# Editing a Nanobody Against a Cytophagales Glyoxalase

Our target was a glyoxalase from Cytophagales, possibly just one domain of it.

Target sequence: MNQKDKWLLALRPEISTSPALNLAEEFQNSVLRPILKFQHERISALFQAHIQKRKVNLSGISLEARKDYVEAAFHKDLALRHQLIGLALALMTEKEWLAFSSDKELARRLNNLLVQRIQSTLP

Starting nanobody, numbered sequentially along the chain: EVQLVESGGGQVETGGSLRLSCQASGSTLDNFRAAWFRQRPGKEREFVATIGAFTDTTTYGSSVKGRFTISRDNAKSTVYLQMNSLKPEDTAVYYCYALTSGGGSWGQGTQVTVSS

Predicted structure:
């Protein structure tokens, strides 16, 4: 394991999780969740910058509608989507990148986790 | 399907050391969680140690922590259990377990006997 990968693993917060039932869940719990927790503030900031640029006011609608907005924005706003995905990819080790790039299920899990994390920041 | 073969078991005196190996083969192995379990005489199979598939994070059973070390050599698709400061209570059949993309697999087991 090279020095960069050692640093990338060392910066991750600990997260208490149940034993994984399959390898995709293992990746999600041991790789994706810690990385996204580490990046939480920047993920939130990118979304806030997005709604400011679009001049969107979410304060006058239900929580359910705000969550729906986040999901739609993530899938339709290519710039936002790539910025958010890039935050996660940048912090993967070589081993993790190779696993991620070869399995579409892991990409789907990352997308879902990003949406869920942004939704959790809503009042 | 992954096949697992344990080796390195045998008889050793109290205070001694053994190194168990678990060779994984079969389909192409990329990443896998590995673990060691053991079954002591008259007891149920119990957790000994595990090493994570992607981060190599290790966790140990309380009765072996500080004495046993799990490690892996990805180039050889081999997982190890270094057992130091062995006690008669460590006498058991030791089983290798691997969780891969295809699910979990168990080895046949290897006997470890620690004499007084």
């Amino acid at each position: 394991m090279n020095q960069k990968d050692k640093w990338l693993l060392a910066l991750r917060p600990e997260i208490s999780t149940s034993p994984a039932l399959n390898l995709a869940e293992e990746f999600q719990n041991s790789v994706l969740r810690p990385i996204l927790k580490f990046q939480h503030e920047r993920i939130s900031a990118l979304f806030q910058a997005h709604i400011q640029k679009r001049k969107v006011n979410l304060s006058g609608i239900s929580l359910e509608a705000r969550k729906d907005y986040v999901e739609a924005a993530f899938h339709k706003d290519l710039a936002l989507r790539h910025q958010l995905i890039g935050l996660a990819l940048a912090l993967m080790t070589e081993k993790e990148w190779l696993a991620f790039s070869s399995d579409k299920e892991l990409a789907r899990r990352l997308n879902n986790l990003l949406v869920q994390r942004i939704q959790s920041t809503l009042p | 399907e992954v096949q697992l073969v344990e080796s390195g078991g045998g008889q050793v005196e109290t205070g001694g050391s053994l190194r168990l190996s678990c060779q994984a083969s079969g389909s192409t192995l990329d990443n896998f969680r590995a673990a060691w379990f053991r079954q002591r005489p008259g007891k149920e199979r119990e957790f000994v140690a595990t090493i994570g598939a992607f981060t190599d994070t290790t966790t140990y059973g309380s009765s072996v922590k500080g004495r046993f070390t799990i490690s892996r050599d990805n180039a050889k698709s081999t997982v190890y259990l270094q057992m130091n400061s062995l006690k008669p209570e460590d006498t058991a059949v030791y089983y290798c377990y691997a969780l891969t993309s295809g699910g979990g697999s168990w080895g046949q087991g290897t006997q470890v006997t620690v004499s007084s």

All the structures and binding effects here came from computation, and none was measured.

## Round 1: A53S

We began in the binder's CDR2 with A53S. The alanine packed against the target's E26 and made backbone hydrogen bonds to E26 and K95. Predicted affinity for the variant fell sharply, and the model could not place it reliably. Serine adds only a hydroxyl, so this may have been a snug spot with little room for a polar group.

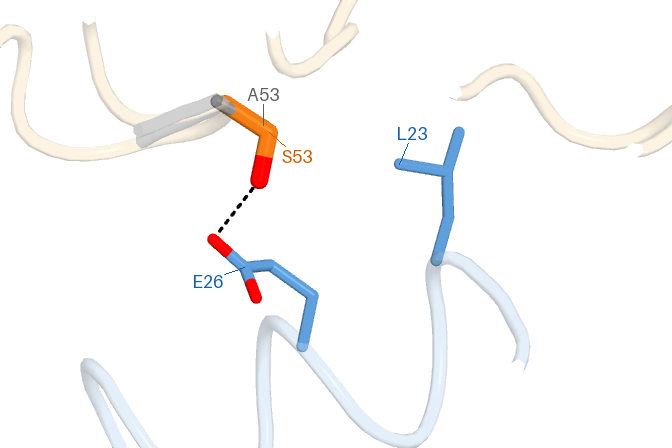
A53S beside target L23 and E26, with the old side chain in gray, the new one in orange and target residues in blue. Here and below, any dashes link polar atoms that lie close in one sampled model; the text counts only contacts that most of the models share.

## Round 2: A53N and F54E

Next came A53N with F54E. While A53 held target E26 and K95, F54 lay against target L23, E26, F27, V31 and A99. In this variant, the modelled bond with the target was far weaker than in the working design, and no convincing complex emerged. A carboxylate should suit that mostly hydrophobic patch poorly, especially beside E26, though the asparagine could share the blame.

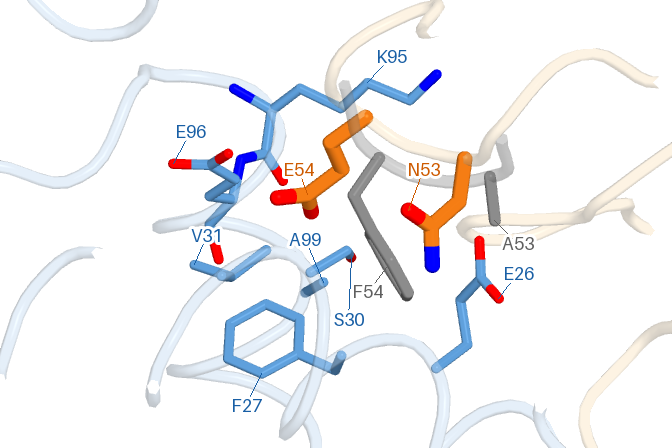
F54E and A53N laid onto the earlier design's pose, near target E26, F27, V31 and K95.

## Round 3: L99N

Over in CDR3, L99N replaced a leucine that rested on the target's N22. After this edit, the binder showed a large predicted loss in affinity, with no dependable pose. Asparagine is close to leucine in size, which suggested that the leucine's nonpolar character mattered.

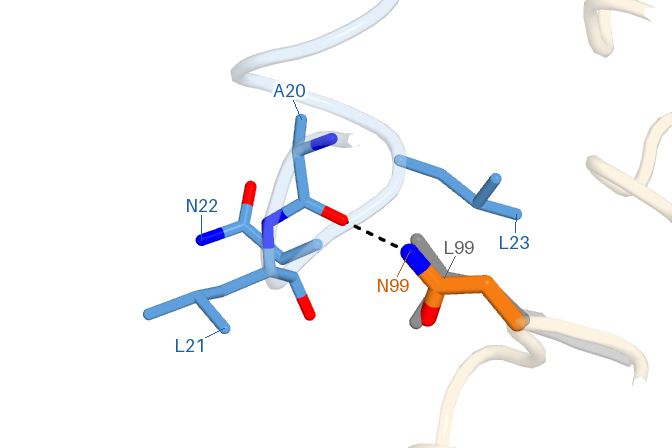
L99N beside target A20, L21, N22 and L23.

## Round 4: F32L and F54L

Here two phenylalanines became leucines. F32, in CDR1, only grazed target L23, whereas F54 covered the patch around target F27. Had the binder taken on both edits, the expected result would have been a steep loss of binding. Its placement became uncertain, too. Hydrophobicity alone apparently wasn't enough: the flat ring may have mattered for packing at 54, for loop support at 32, or both.

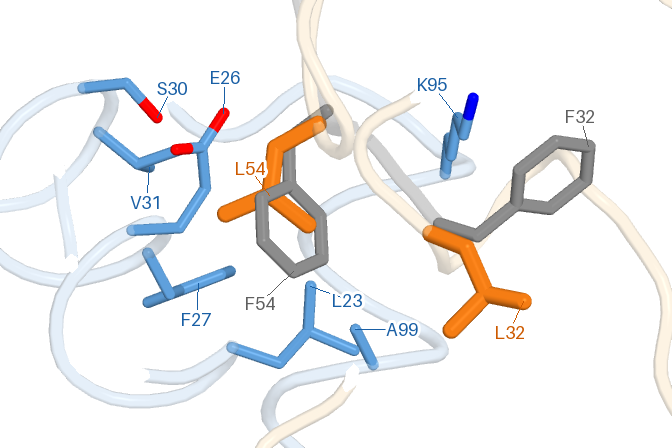
F54L and F32L laid onto the earlier design's pose, near target L23, E26, F27 and V31.

## Round 5: D30K and A34G

D30K and A34G changed two CDR1 residues that had no lasting contact with the target. Predicted affinity for this variant went up, and it became our working design. Neither new residue engaged the target either, so the contacts didn't explain the gain. A change in overall charge or loop shape was possible, but we couldn't credit either edit alone.

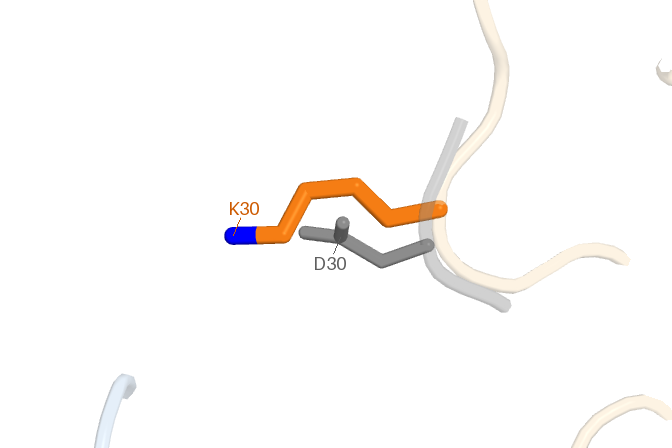
D30K, with no target residue close enough to be drawn.

## Round 6: L99I

L99I returned to the CDR3 leucine, which now lay along target A20, L21 and N22. In the L99I variant, the computed bond was weaker than in the working design, so we kept leucine. Isoleucine retained only the N22 contact. It branches closer to the backbone, and that shape probably followed the target's loop less well.

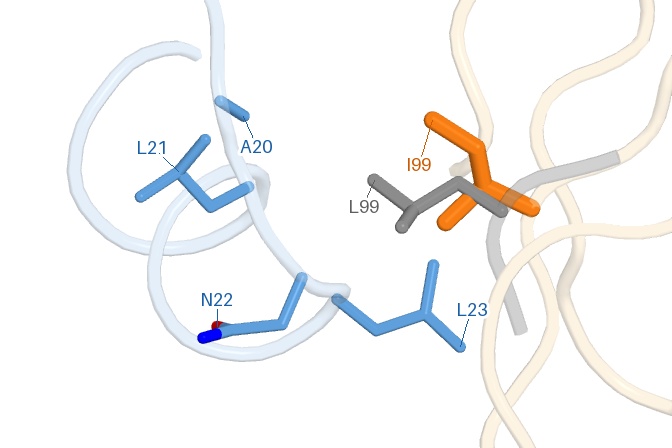
L99I against target A20, L21, N22 and L23.

## Round 7: N31L

In CDR1, N31L replaced an asparagine that brushed the target's L23, K95 and A99. After the edit, the binder showed a predicted loss in affinity relative to the working design. The leucine did pack against target K95 and A99, but binder A53 lost its packing on E26. The new contacts may have come at the price of nudging CDR2 out of position.

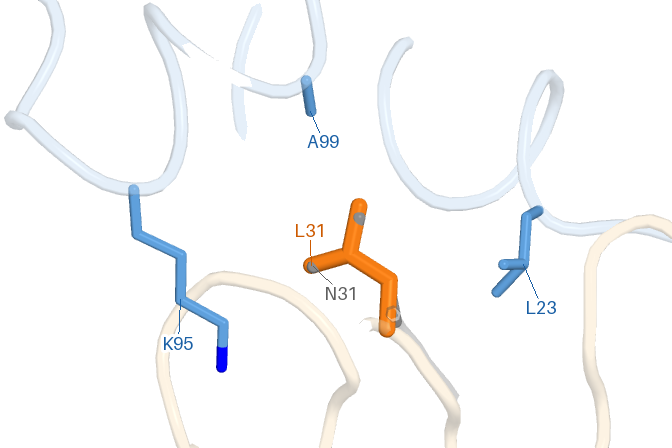
N31L among target L23, K95 and A99.

## Round 8: N31S and T55F

This round paired N31S, at that same lightly touching position, with T55F in CDR2, where threonine sat against target L9 and S30. With both edits, the expected result was a large loss of binding, and the model found no trustworthy arrangement. A phenyl ring might have been too bulky for the threonine's place, although we couldn't separate that from the serine's effect.

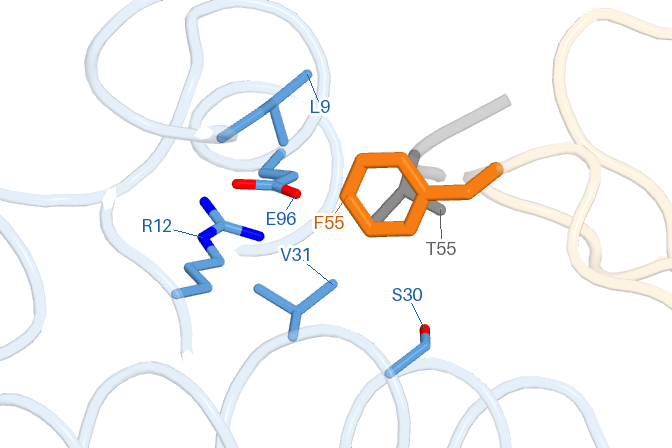
T55F near target L9, R12, S30 and V31.

## Round 9: L99S

Then came L99S, again at the leucine lining target A20, L21 and N22. Predicted affinity for the variant dropped steeply, leaving no reliable pose. Taken with asparagine and isoleucine, this suggested that the site needed both leucine's nonpolar surface and its shape.

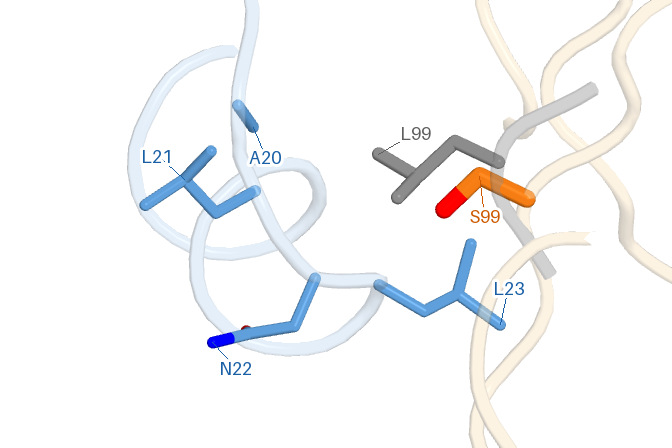
L99S beside target A20, L21, N22 and L23.

## Round 10: G104K

Further along CDR3, G104K put a long, charged side chain where glycine had made no steady contact. In this variant, the modelled bond was stronger than in the working design, and we carried the edit forward. The lysine lightly touched target A20 and L21, while binder L99 gave up its packing on L21. No salt bridge appeared. Perhaps the lysine's hydrocarbon stem helped cover the loop, but such light contacts explained little.

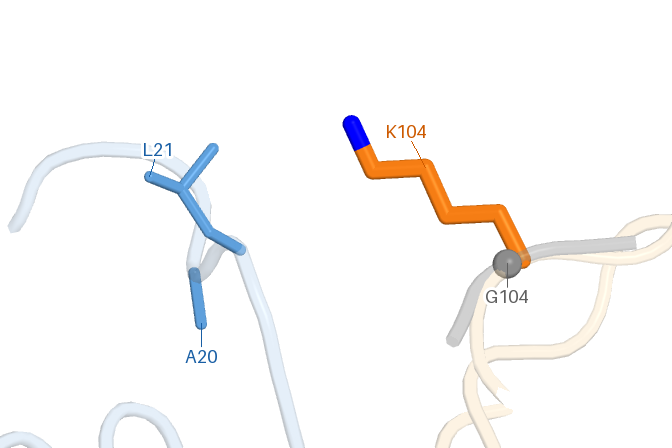
G104K next to target A20 and L21.

## Round 11: F54H and T55I

F54H and T55I changed neighbors in CDR2. F54 was packing on target L23, E26, F27 and A99, and T55 on L9 and S30. After these edits, the binder showed a large computed loss in affinity and could not be docked with confidence. Histidine keeps a ring, but a smaller, more polar one, plausibly a poor match for this patch. Isoleucine's extra bulk and missing hydroxyl could also have hurt.

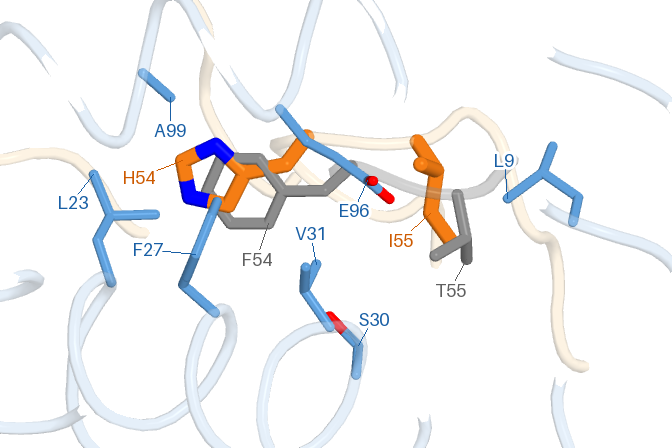
F54H and T55I near target L9, L23, F27, S30 and V31.

## Round 12: G52L

Still in CDR2, G52L replaced a glycine that just skimmed target E26. With this edit, the expected result was an improvement in binding, and the variant became the working design.

The leucine packed on target T17 and E26. Around it, binder R33 gained hydrogen bonds to the backbone of target T17 and S18, and binder T59 came to rest on T17, although A53 lost its packing on E26. The leucine seemed to fill a gap between the target's loop and helix, helping its neighbors engage that loop.

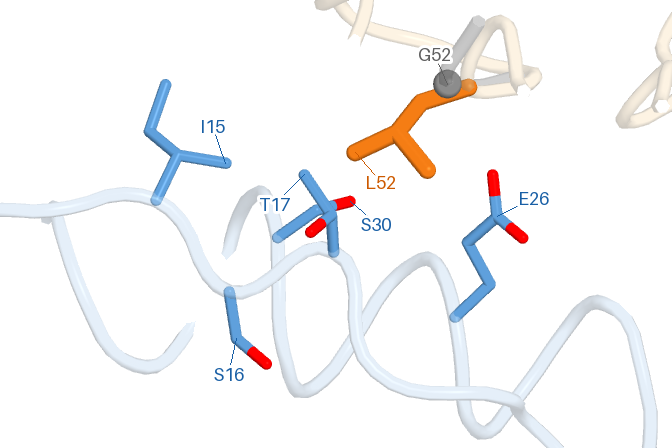
G52L near target I15, S16, T17, E26 and S30.

## Round 13: R33H and F54E

Next, R33H accompanied F54E. Besides those backbone hydrogen bonds, R33 in CDR1 packed on target E26 and formed a salt bridge with it, while F54 covered its hydrophobic patch. Predicted affinity for the variant plunged, and no credible pose remained. Histidine is shorter than arginine and mostly neutral, and glutamate brought charge to a greasy surface. Either could have been enough.

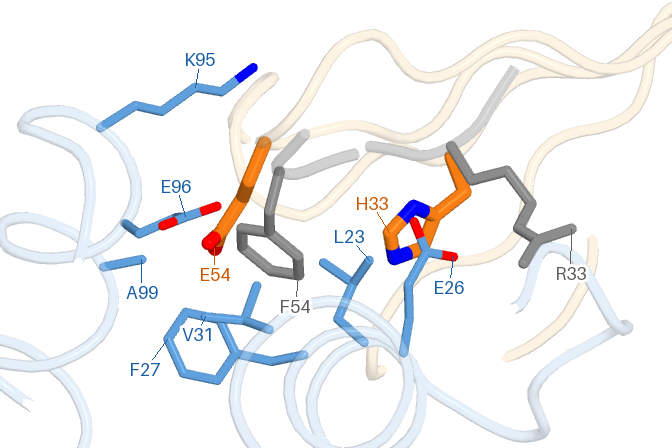
F54E and R33H laid onto the earlier design's pose, near target L23, E26, F27 and V31.

## Round 14: L99A and K104S

L99A and K104S shortened two CDR3 side chains. By now L99 packed on target A20, N22 and L23, and K104 on L21. In this variant, the computed bond was much weaker than in the working design. The alanine only brushed L23, and the serine made no lasting contact. Binder R33 also lost its hydrogen bonds to T17 and S18 and its packing on E26, so trimming CDR3 apparently loosened the neighboring contacts too.

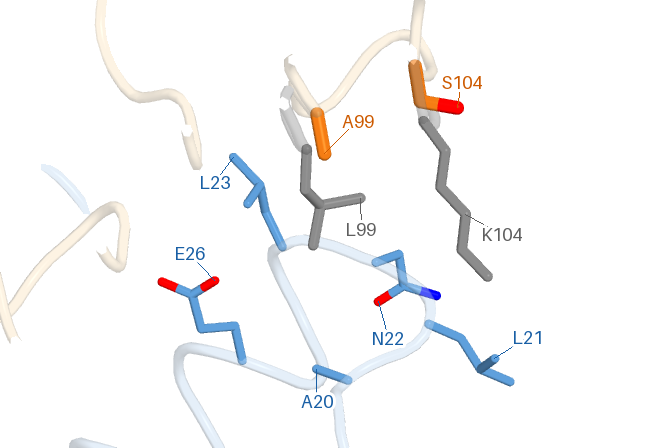
L99A and K104S near target A20, L21, N22, L23 and E26.

## Round 15: T59L

T59L altered the CDR2 threonine resting on the target's T17. After the edit, the binder showed a predicted loss in affinity, so threonine stayed. Leucine packed on T17 as well, and the contacts offered no clear explanation. A small, polar residue may simply have suited this edge of the interface better.

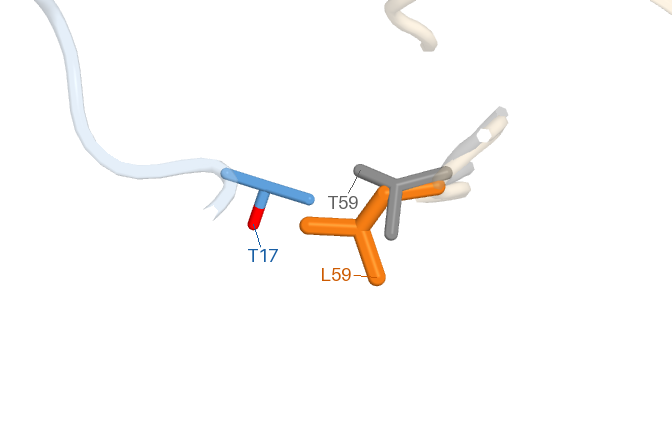
T59L beside target T17.

## Round 16: A53Y and T55N

A53Y and T55N flanked the binder's F54. A53 made its backbone hydrogen bonds to target E26 and K95, and T55 packed on target L9, I15 and S30. Had the binder adopted this pair, the expected result would have been a severe loss of binding. The model gave no dependable complex. Tyrosine may have crowded a site where even serine fared badly, and asparagine lacked threonine's methyl group for packing.

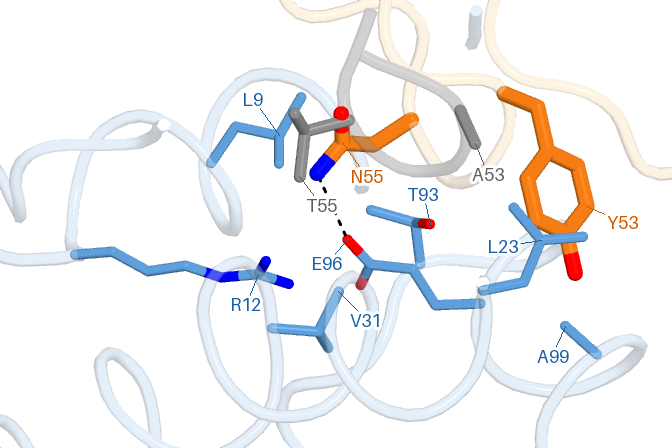
T55N and A53Y near target L9, R12, L23, V31 and E96.

## Round 17: D56G and T58L

Also in CDR2, D56G replaced an aspartate that formed a salt bridge with target K95, and T58L a threonine with no steady contact. Predicted affinity stayed about the same, and we kept the working design. Neither new residue held the target, so the salt bridge vanished, as did binder T59's packing on T17. Those contacts may have been worth little, unless the edits compensated in some other way.

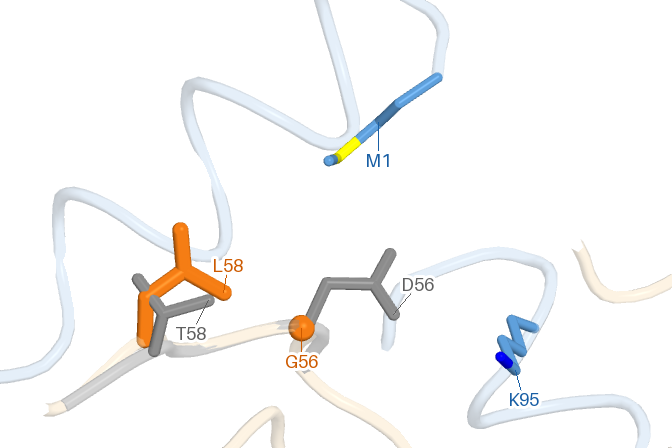
D56G and T58L with target M1 and K95.

## Round 18: R33F and T100F

R33F replaced the arginine linking target E26 to the backbone of T17 and S18, and T100F a CDR3 threonine that grazed target L23. In this variant, the modelled bond was far weaker than in the working design.

F33 still packed on E26 but could supply neither the salt bridge nor the hydrogen bonds, and F100 still only grazed L23. Elsewhere, binder L52 lost T17, F54 traded packing on E26 for a backbone hydrogen bond, and L99 shifted from L23 to L21. Losing arginine's polar contacts was the likeliest cause, though T100F may have contributed.

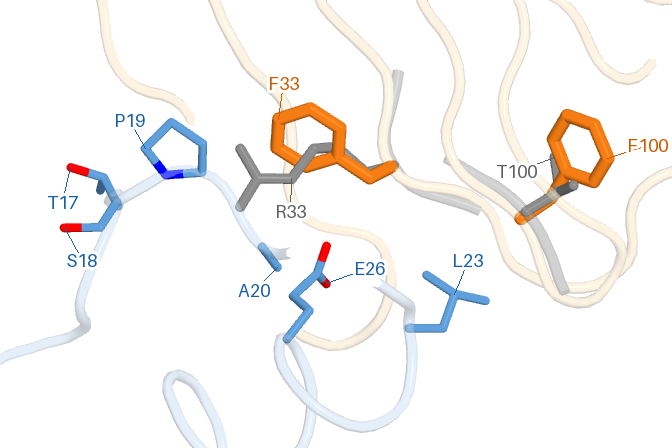
R33F and T100F near target T17, S18, L23 and E26.

## What the target wanted

The best design was the one from round 12, carrying D30K, A34G, G52L and G104K. It was predicted to bind far better than the starting nanobody, with a confidently modelled interface.

Final sequence: EVQLVESGGGQVETGGSLRLSCQASGSTLKNFRGAWFRQRPGKEREFVATILAFTDTTTYGSSVKGRFTISRDNAKSTVYLQMNSLKPEDTAVYYCYALTSGGKSWGQGTQVTVSS

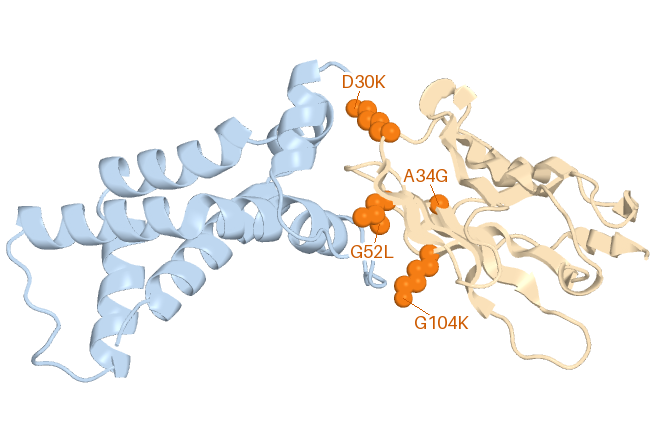
The final complex, with the target in pale blue, the binder in pale orange and the side chains that differ from the start as orange spheres.

The predictions favored a binder that gripped both the target's helix around E26 and the loop before it. That meant a long, positive arginine at binder position 33, pairing with E26 and bonding to the loop's backbone, and a hydrophobic leucine at 52, spanning T17 and E26. Position 53 did best as a small alanine. Phenylalanine at 54 covered the target's L23, F27, V31 and A99, with compact threonines at 55 and 59. In CDR3, leucine at 99 and the long lysine at 104 lined the target's A20 to L23. K30 and G34 helped as a pair for unclear reasons, while D56's salt bridge looked dispensable.

The predictions argued against polar or differently branched residues at 99, even a slightly larger, polar residue at 53, and leucine at 31 or 59. Every variant that replaced R33, F54 or T55 also fared much worse, though always alongside a second edit. The modelled gains came from keeping that core intact and changing residues that had been contributing little or no contact.